# Nanobody design against a urease operon transcriptional activator

The target was the urease operon transcriptional activator from Oscillospiraceae, or possibly one domain of it.

Target sequence: MELHALGLNYSHDGSFDIRRPNGSGDNLLLIFKSSAVVRLHGREYSVSPDSAILYKKGTEQIYRACKGFYINHWLHFDCDDMLTRDYSLPYDTIFMLSDAEKTEDILSTISRLSLSESGRREDYIELMLRMLLIRLGEEYSLSKSGQPPRKRSHYADALERLRADIYSSPSGSRNIADMAKTLSVSPSHFQYLYTSRFGVSCYEDILCARMKNAEYYLLSTDMTVKNIAAVCGYENDVHFMRQFKRKYNMTPSQFRFKNKK

Starting nanobody, numbered sequentially rather than by an antibody scheme: QVQLQESGGGLVQAGGSLRLSCAASGNISINAAMGWYRQAPGKERELVAGIAYNGLTRYADSVKGRFTISRDNAKNTVYLQMNSLKPEDTAVYYCAVSQDGGFANRPNYDYWGQGTQVTVSS

Predicted starting complex, target first:
């Protein structure tokens, strides 16, 4: 199996619309984190958050936002048909994830490995891709057994909107107390609800979203690091520098020099 | 919806340089990736270089150190600077856009240009 590319928590507006009548030339795994419409086998399906599909090579890939926002995880790779068969994981089939957190942990590990400089990076990614297929096969079996879907929390829609807002506008003022207040819960209960729903803290999502914007400005502009920190929502560049180095294992200036050609 | 126009191809002697340009028009996703693919006669189309919306780059092993991809987001234009050209680089070069922001070793982009011929003589 070979990893081509992945994206976690990719956020788009309501105009998002993918139309690949002959597919992507590889396998594509989608995990929807917002409602969407998928065209499959000549029919359109409304899918809910935490729906998944693994596309076979050559299958049409037609999917779009159906609300004012869209967020997903996606993985482009060359899948092993023998392993998917052995794990009873079908191609071109929409199914619900009963526990998306475990699947997302595997994807997050693959993402970190893809940025590593380890000499064994490709071996680790291969193992993690196998774990992903096993996990998805288990999730499919659970969905097929007639197990009732996990009951949606009273707060599910509000939490999903908050997460989409974090990834589309990360530089704004973001504090736990204000977000908890919009849901009429305590800050500690908000942190519990958010982490239970998404498998990561709200603070970590804000940091990741801000770091994605920092990458964009570092590579697409000649802005100073200080100005980039400010537009990414940092009051001072010392905090920005520390968090960037923690995420990328290098300074913003080193990152720009290495990647901006 | 999205139209791609390549330019800068042509005939060049081995060791020479060319710069390809691709201008995109239309509605491009805020997370779109752009790239260059090439196809030699009788071969499959292959990735040459890709650049994400955040500027992260990927190169085929055969072109690393010789080719440089760059992007002007204000003009929706991607460039491929090709130095130290070899006869093996002879191909039709295609510009591509991926709306989901991914690119791969194989053709999986949403929009393609018509292609521009690059010929490297010995």
């Amino acid at each position: 199996m070979e990893l081509h590319a992945l994206g976690l928590n990719y956020s788009h507006d309501g105009s998002f619309d993918i139309r690949r009548p002959n597919g992507s030339g590889d396998n594509l795994l989608l995990i929807f984190k917002s409602s969407a419409v998928v065209r499959l086998h000549g029919r359109e399906y409304s899918v809910s958050p935490d729906s998944a599909i693994l596309y076979k090579k050559g299958t049409e890939q037609i999917y779009r936002a159906c609300k004012g926002f869209y967020i997903n995880h996606w993985l482009h790779f060359d899948c092993d048909d023998m392993l998917t068969r052995d794990y009873s994981l079908p191609y071109d089939t929409i199914f619900m994830l009963s526990d998306a957190e475990k699947t997302e942990d595997i994807l997050s590990t693959i993402s970190r490995l893809s940025l590593s400089e380890s000499g064994r990076r490709e071996d680790y990614i291969e193992l993690m891709l196998r774990m992903l297929l096993i996990r998805l096969g288990e999730e499919y079996s659970l969905s097929k057994s007639g197990q009732p879907p996990r009951k949606r929390s009273h707060y599910a829609d509000a939490l999903e909107r908050l997460r989409a807002d974090i990834y589309s506008s990360p530089s704004g003022s973001r504090n736990i107390a204000d977000m908890a207040k919009t849901l009429s819960v305590s800050p500690s209960h908000f942190q519990y609800l958010y982490t239970s729903r998404f498998g990561v803290s709200c603070y970590e999502d804000i940091l990741c979203a801000r770091m994605k914007n920092a990458e964009y400005y570092l590579l697409s502009t000649d802005m100073t690091v200080k100005n980039i920190a400010a537009v990414c929502g940092y009051e001072n560049d010392v905090h920005f520098m520390r968090q960037f180095k923690r995420k990328y294992n290098m300074t913003p200036s080193q990152f720009r020099f290495k990647n901006k050609k | 919806q999205v139209q791609l126009q390549e330019s800068g191809g042509g005939l060049v002697q081995a060791g020479g340089s060319l710069r390809l340009s691709c201008a995109a028009s239309g509605n491009i996703s805020i997370n779109a990736a752009m790239g260059w693919y090439r196809q030699a006669p009788g071969k499959e189309r292959e990735l040459v270089a890709g650049i994400a919306y955040n500027g992260l780059t990927r190169y085929a092993d055969s072109v690393k150190g010789r080719f440089t991809i760059s992007r002007d987001n204000a003009k929706n234009t991607v460039y491929l600077q090709m130095n130290s050209l070899k006869p093996e680089d002879t191909a039709v070069y295609y510009c591509a856009v991926s709306q989901d922001g991914g690119f791969a070793n194989r053709p999986n982009y949403d929009y393609w240009g018509q292609g521009t011929q690059v010929t490297v003589s010995s």

All structures and binding outcomes described here were computed, and none was measured.

## CDR3 and the target's strands

The first variant, N108H in CDR3, had higher predicted affinity than the starting nanobody. Asn108 had rested against Ser24 in a target loop. The histidine kept that contact, formed a hydrogen bond to the Ser24 backbone and also reached the target's Arg20. A ring that offers both a flat face and hydrogen-bonding nitrogens plausibly suited this polar spot. Elsewhere, the binder's Ala104 met the target's Ala5, the binder's Asn105 made a backbone hydrogen bond with the target's His4, and the binder's Arg106 no longer lay near the target's like-charged Lys57. This variant became the parent sequence.

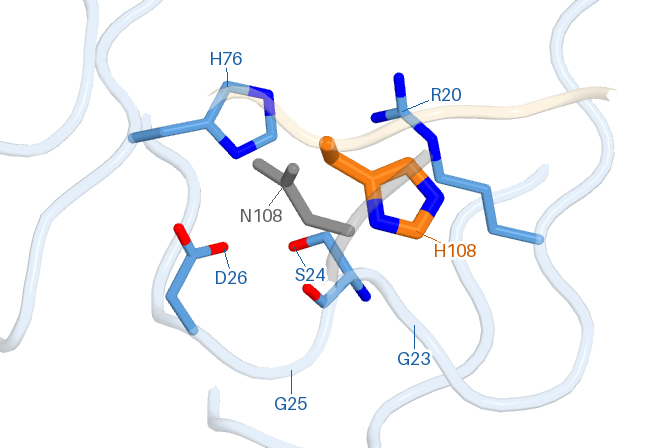
N108H near the target's Arg20, Ser24 and Asp26, with the old side chain in gray, the new one in orange and target residues in blue. In every panel, a dashed line is a polar contact in that particular model; the text goes by what most predictions agree on, which may be fewer bonds.

With G102Y/D110W, predicted affinity was lower than that of the parent sequence. Gly102 had only grazed the target's Ala5 and Trp74, while Asp110 had formed a salt bridge with the target's Arg20. The variant could not be placed reliably on the target, so its contacts were unknown. Loss of the charge pair or crowding by either large ring could have been responsible, and neither mutation was kept.

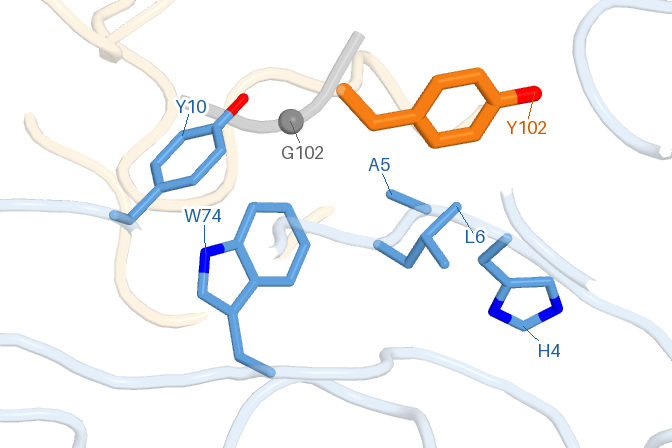
G102Y near the target's His4, Ala5 and Trp74, with the variant laid onto the earlier design's pose.

G102A/N105R raised predicted affinity. Where glycine had hardly reached, the methyl group of Ala102 now sat against the target's Trp74. Arg105 gave up the backbone hydrogen bond that Asn105 had made with the target's His4, instead lying against that histidine and forming a salt bridge with the target's Glu2. The binder's Asp110 also fitted more closely against Arg20, although Ala104 lost touch with Ala5. A small nonpolar group on an aromatic ring and a positive charge beside an acid were both reasonable sources of the gain, but their effects were not separated. Both mutations entered the parent sequence.

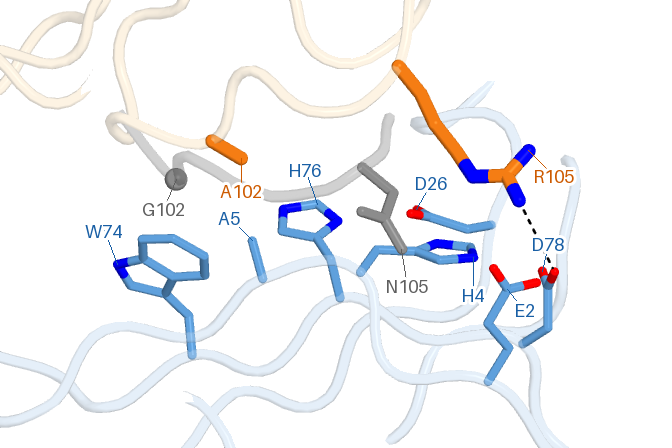
N105R and G102A near the target's Glu2, His4 and Trp74, with the old binder laid onto the new pose.

T57V/D110S gave much lower predicted affinity and was discarded. Thr57 in CDR2 had made only glancing contact with Asn259 and Lys261 at the target's C-terminus, whereas Asp110 had lain against the target's Arg20 and paired with its charge. No dependable binding arrangement emerged. Serine cannot form a salt bridge, which made position 110 the likelier cause, though a contribution from the valine could not be excluded.

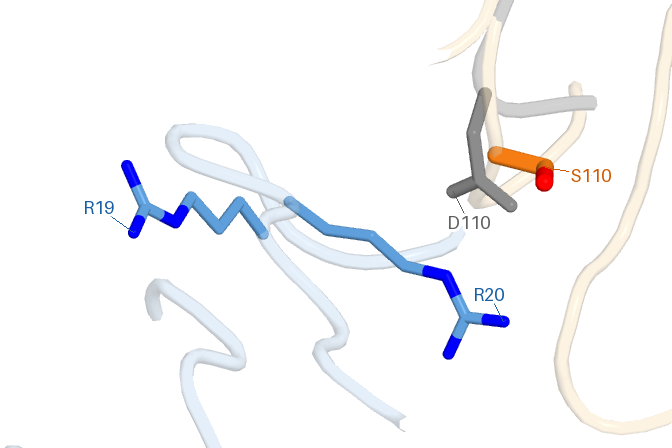
D110S beside the target's Arg19 and Arg20.

## The helical patch and the Arg20 region

Predicted affinity was also much lower for N54D in CDR2. Asn54 had lain along a target helix, touching Glu215 and Tyr216 and hydrogen bonding to Glu215 and, through backbone, to Ser220. Asp54 instead touched the target's Lys212, made a backbone hydrogen bond with Tyr216 and brought a negative charge close to Glu215. Farther away, the binder's Asn31 lost contact with the target's His12, and Asp110 fitted less closely against Arg20. The drop may have reflected how the whole interface settled in this sequence, and could not be assigned to the neighboring charges alone. The parent sequence was retained.

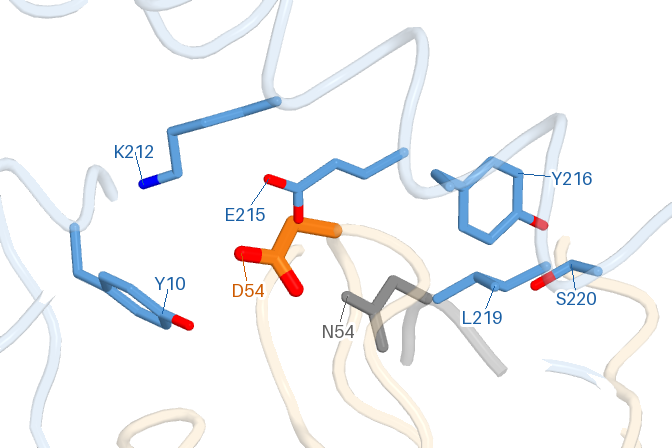
N54D beside the target's Lys212, Glu215, Tyr216 and Ser220.

The CDR3 mutation Q99L lowered predicted affinity and was not kept. Glutamine and leucine both rested against the target's Ile18, so the more hydrophobic side chain gained no new partner. Meanwhile, the binder's Asn27 lost its hydrogen bond to the target's Ser15 backbone, and the close contacts of Asn31 with His12 and of Asp110 with Arg20 disappeared. The cost appeared to lie in these indirect changes.

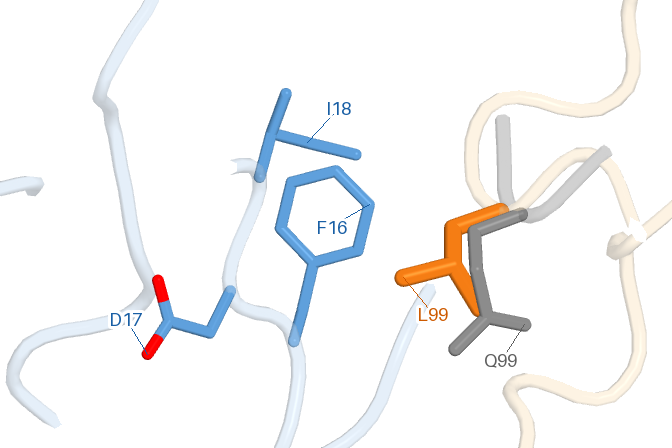
Q99L beside the target's Phe16, Asp17 and Ile18.

D110A on its own left predicted affinity far below that of the parent sequence. Alanine removed the carboxylate that had paired with the target's Arg20, and the nanobody no longer had a well-defined position on the target. With no second mutation involved, this was direct evidence that the modelled complex depended on Asp110, most likely through its salt bridge. The aspartate stayed.

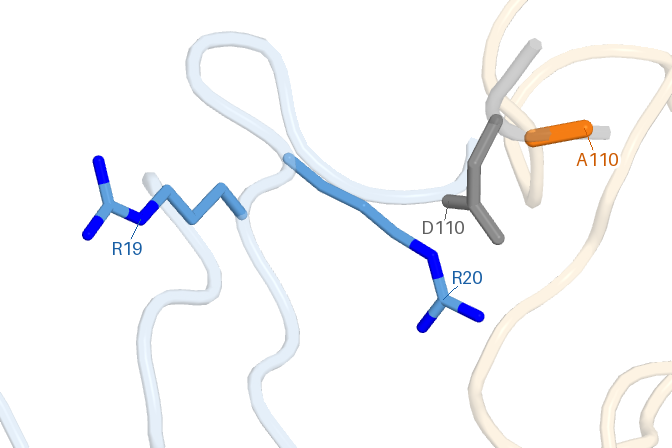
D110A beside the target's Arg19 and Arg20.

## Contacts of CDR1 and CDR2

For Y59W in CDR2, predicted affinity was lower. Tryptophan lay against the target's terminal Lys261 just as tyrosine had, and the larger ring found nothing more to touch. The binder's Asn31 also lost contact with the target's Tyr10, suggesting a small disturbance of CDR1 with no compensating gain. Tyr59 was retained.

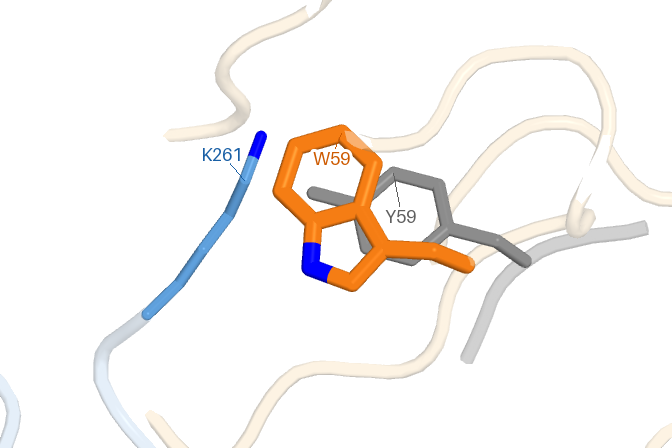
Y59W beside the target's Lys261.

S29D in CDR1 likewise came out with lower predicted affinity. Aspartate preserved the serine's hydrogen bond to the target's His12 and made closer contact with that ring. However, the binder's Asn27 lost its hydrogen bonds to the side chain and backbone of the target's Ser15, and Asn31 parted from Tyr10. The larger, charged residue seemed to gain locally at its neighbors' expense, and it was not carried forward.

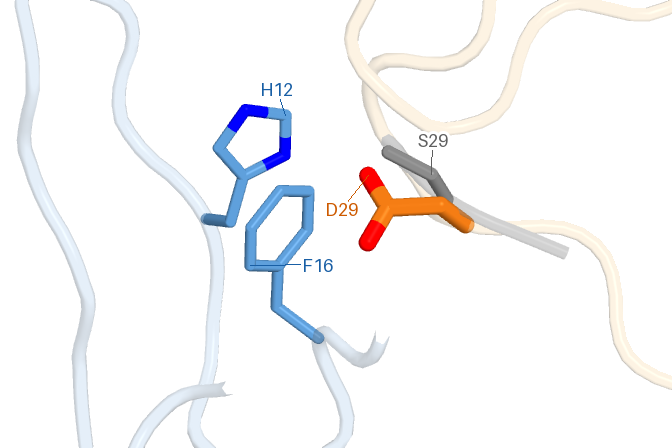
S29D beside the target's His12 and Phe16.

A32N, also in CDR1, gave higher predicted affinity. Neither alanine nor asparagine touched the target consistently, and the only new contact was between the binder's Ser29 and the target's Phe16. The asparagine may have influenced the shape of the loop, but the contacts did not establish a mechanism. A32N joined the parent sequence.

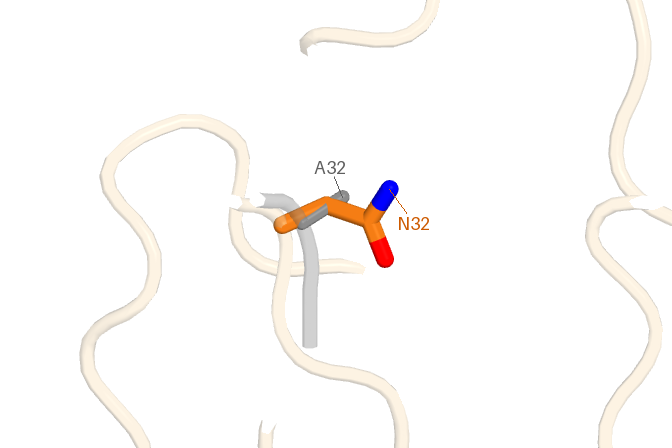
A32N, with no target residue close enough to be drawn.

Predicted affinity fell steeply with G55I in CDR2, which was dropped. Gly55 had just brushed Leu219 and Ser220 of the target helix. Isoleucine made no lasting contact there, and the nanobody shifted on the target. In CDR1, Asn27 lost its hydrogen bond to the target's Ser15 backbone, Ser29 left Phe16, and Ile30 left His12. A bulky, branched side chain probably either lacked room or prevented a backbone conformation available to glycine.

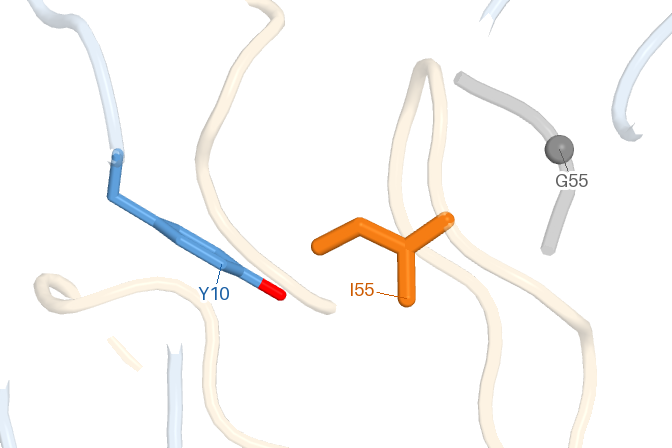
G55I and the target's Tyr10, with the old binder laid onto the new pose.

The pair N31T/L56F had lower predicted affinity than the parent sequence. Thr31 kept the hydrogen bond that Asn31 had made to the target's Ser11 backbone, but lost the contact with Tyr10. Leu56 had nestled against the target's Leu219 and Asn259, whereas Phe56 found no stable partner. The binder's Ile30 also came away from the target's His12. Both positions gave up contacts, so either could have caused the decline, and neither mutation was kept.

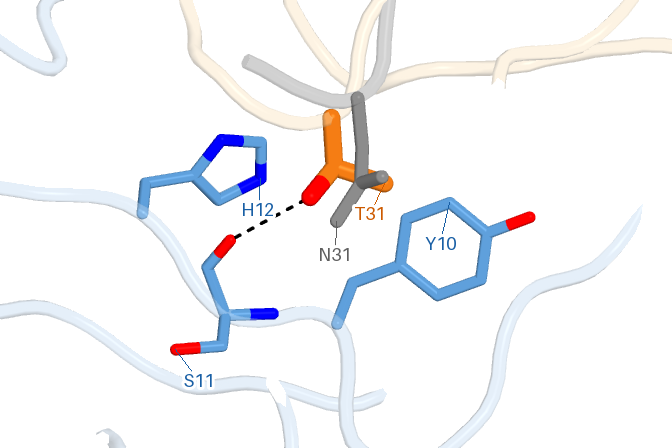
N31T beside the target's Tyr10, Ser11 and His12.

N54D, now made in a parent sequence containing Asn32, gave higher predicted affinity. As before, it replaced the asparagine's hydrogen bonds to the target's Glu215 and Ser220 with a backbone hydrogen bond to Tyr216, leaving like charges close together. This time the binder's framework residues Arg71 and Asn73 also gained hydrogen bonds with Tyr216, and Ile30 gained one with the target's His12, all involving backbone. These apparently outweighed losses in CDR3, where Arg106 left the target's His4 and Asp78 and His108 left Ser24. Only A32N distinguished this variant from the earlier N54D variant, suggesting that the effect of position 54 depended on CDR1, although variability in the predictions could also have contributed. The mutation was added to the parent sequence.

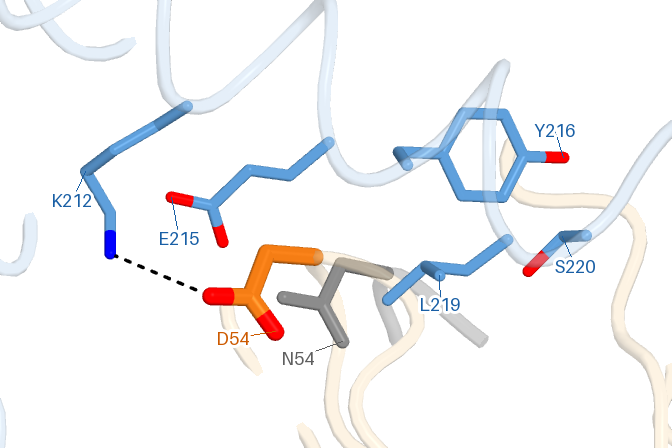
N54D in the Asn32 background, beside the target's Lys212, Glu215, Tyr216 and Ser220.

## Around the target's Arg20 and Tyr216

D100G/D110E produced much lower predicted affinity, with no reliable placement of the nanobody. Both CDR3 aspartates had formed salt bridges with the target's Arg20, and Asp100 had also hydrogen bonded to His76 and, through backbone, to Trp74. Glycine removed one carboxylate and probably loosened the loop, while glutamate kept the other on a longer side chain. Because they changed together, the variant did not show whether glutamate alone would be tolerated at position 110. Both aspartates were retained.

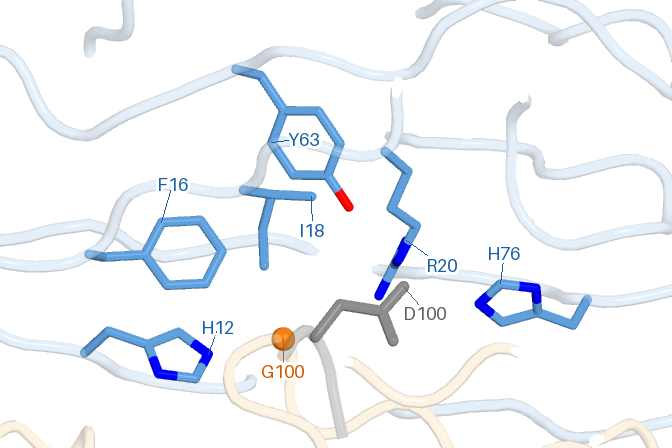
D100G near the target's Arg20, Tyr63 and His76.

Y53G in CDR2 reduced predicted affinity sharply and was not kept. Tyr53 had only skimmed the target's Tyr216, yet without its ring no trustworthy binding arrangement was found. So slight a contact did not explain the loss. The tyrosine may have supported the binder's own loops, or glycine may have made CDR2 too flexible.

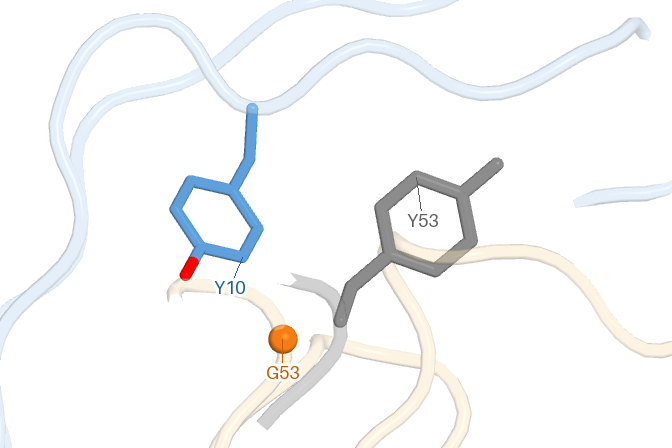
Y53G and the target's Tyr10.

## The whole interface

The best design carried A32N/N54D/G102A/N105R/N108H. Its predicted affinity was much higher than that of the starting nanobody, and its interface was modelled with confidence.

Final sequence: QVQLQESGGGLVQAGGSLRLSCAASGNISINNAMGWYRQAPGKERELVAGIAYDGLTRYADSVKGRFTISRDNAKNTVYLQMNSLKPEDTAVYYCAVSQDGAFARRPHYDYWGQGTQVTVSS

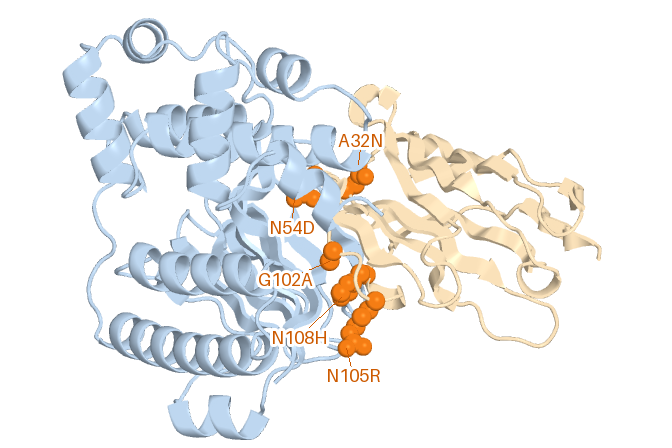
The final complex, with the target in pale blue, the binder in pale orange and side chains that differ from the start as orange spheres.

## What the target wants from a binder

The predictions favored a CDR3 that complemented the charges on the target's strands. The binder's Asp100 and Asp110 both paired with the target's Arg20, and every variant that replaced Asp110 lost its defined placement. The best design also had a long, positive Arg105 reaching the target's Glu2 and Asp78, and a small Ala102 against Trp74 and His76, though these two mutations were only tested together. At position 108, histidine was favored over asparagine, finally touching the target's His76 and hydrogen bonding with Arg20 and Asp26.

In CDR1, the predictions favored modest, uncharged side chains: Asn27, Ser29, Ile30 and Asn31 covered the target's stretch from Tyr10 to Phe16, with Asn32 apparently helping indirectly. At the target helix, they favored backbone-mediated hydrogen bonds between the target's Tyr216 and the binder's Asp54, Arg71 and Asn73, with Asp54 beneficial only alongside Asn32.

The changes to avoid were removing the acid at 110, stripping the ring from Tyr53 and adding bulk at Gly55. Leucine at 99, tryptophan at 59 and aspartate at 29 were also disfavored, each keeping its local contact while others were lost elsewhere in the predicted interface.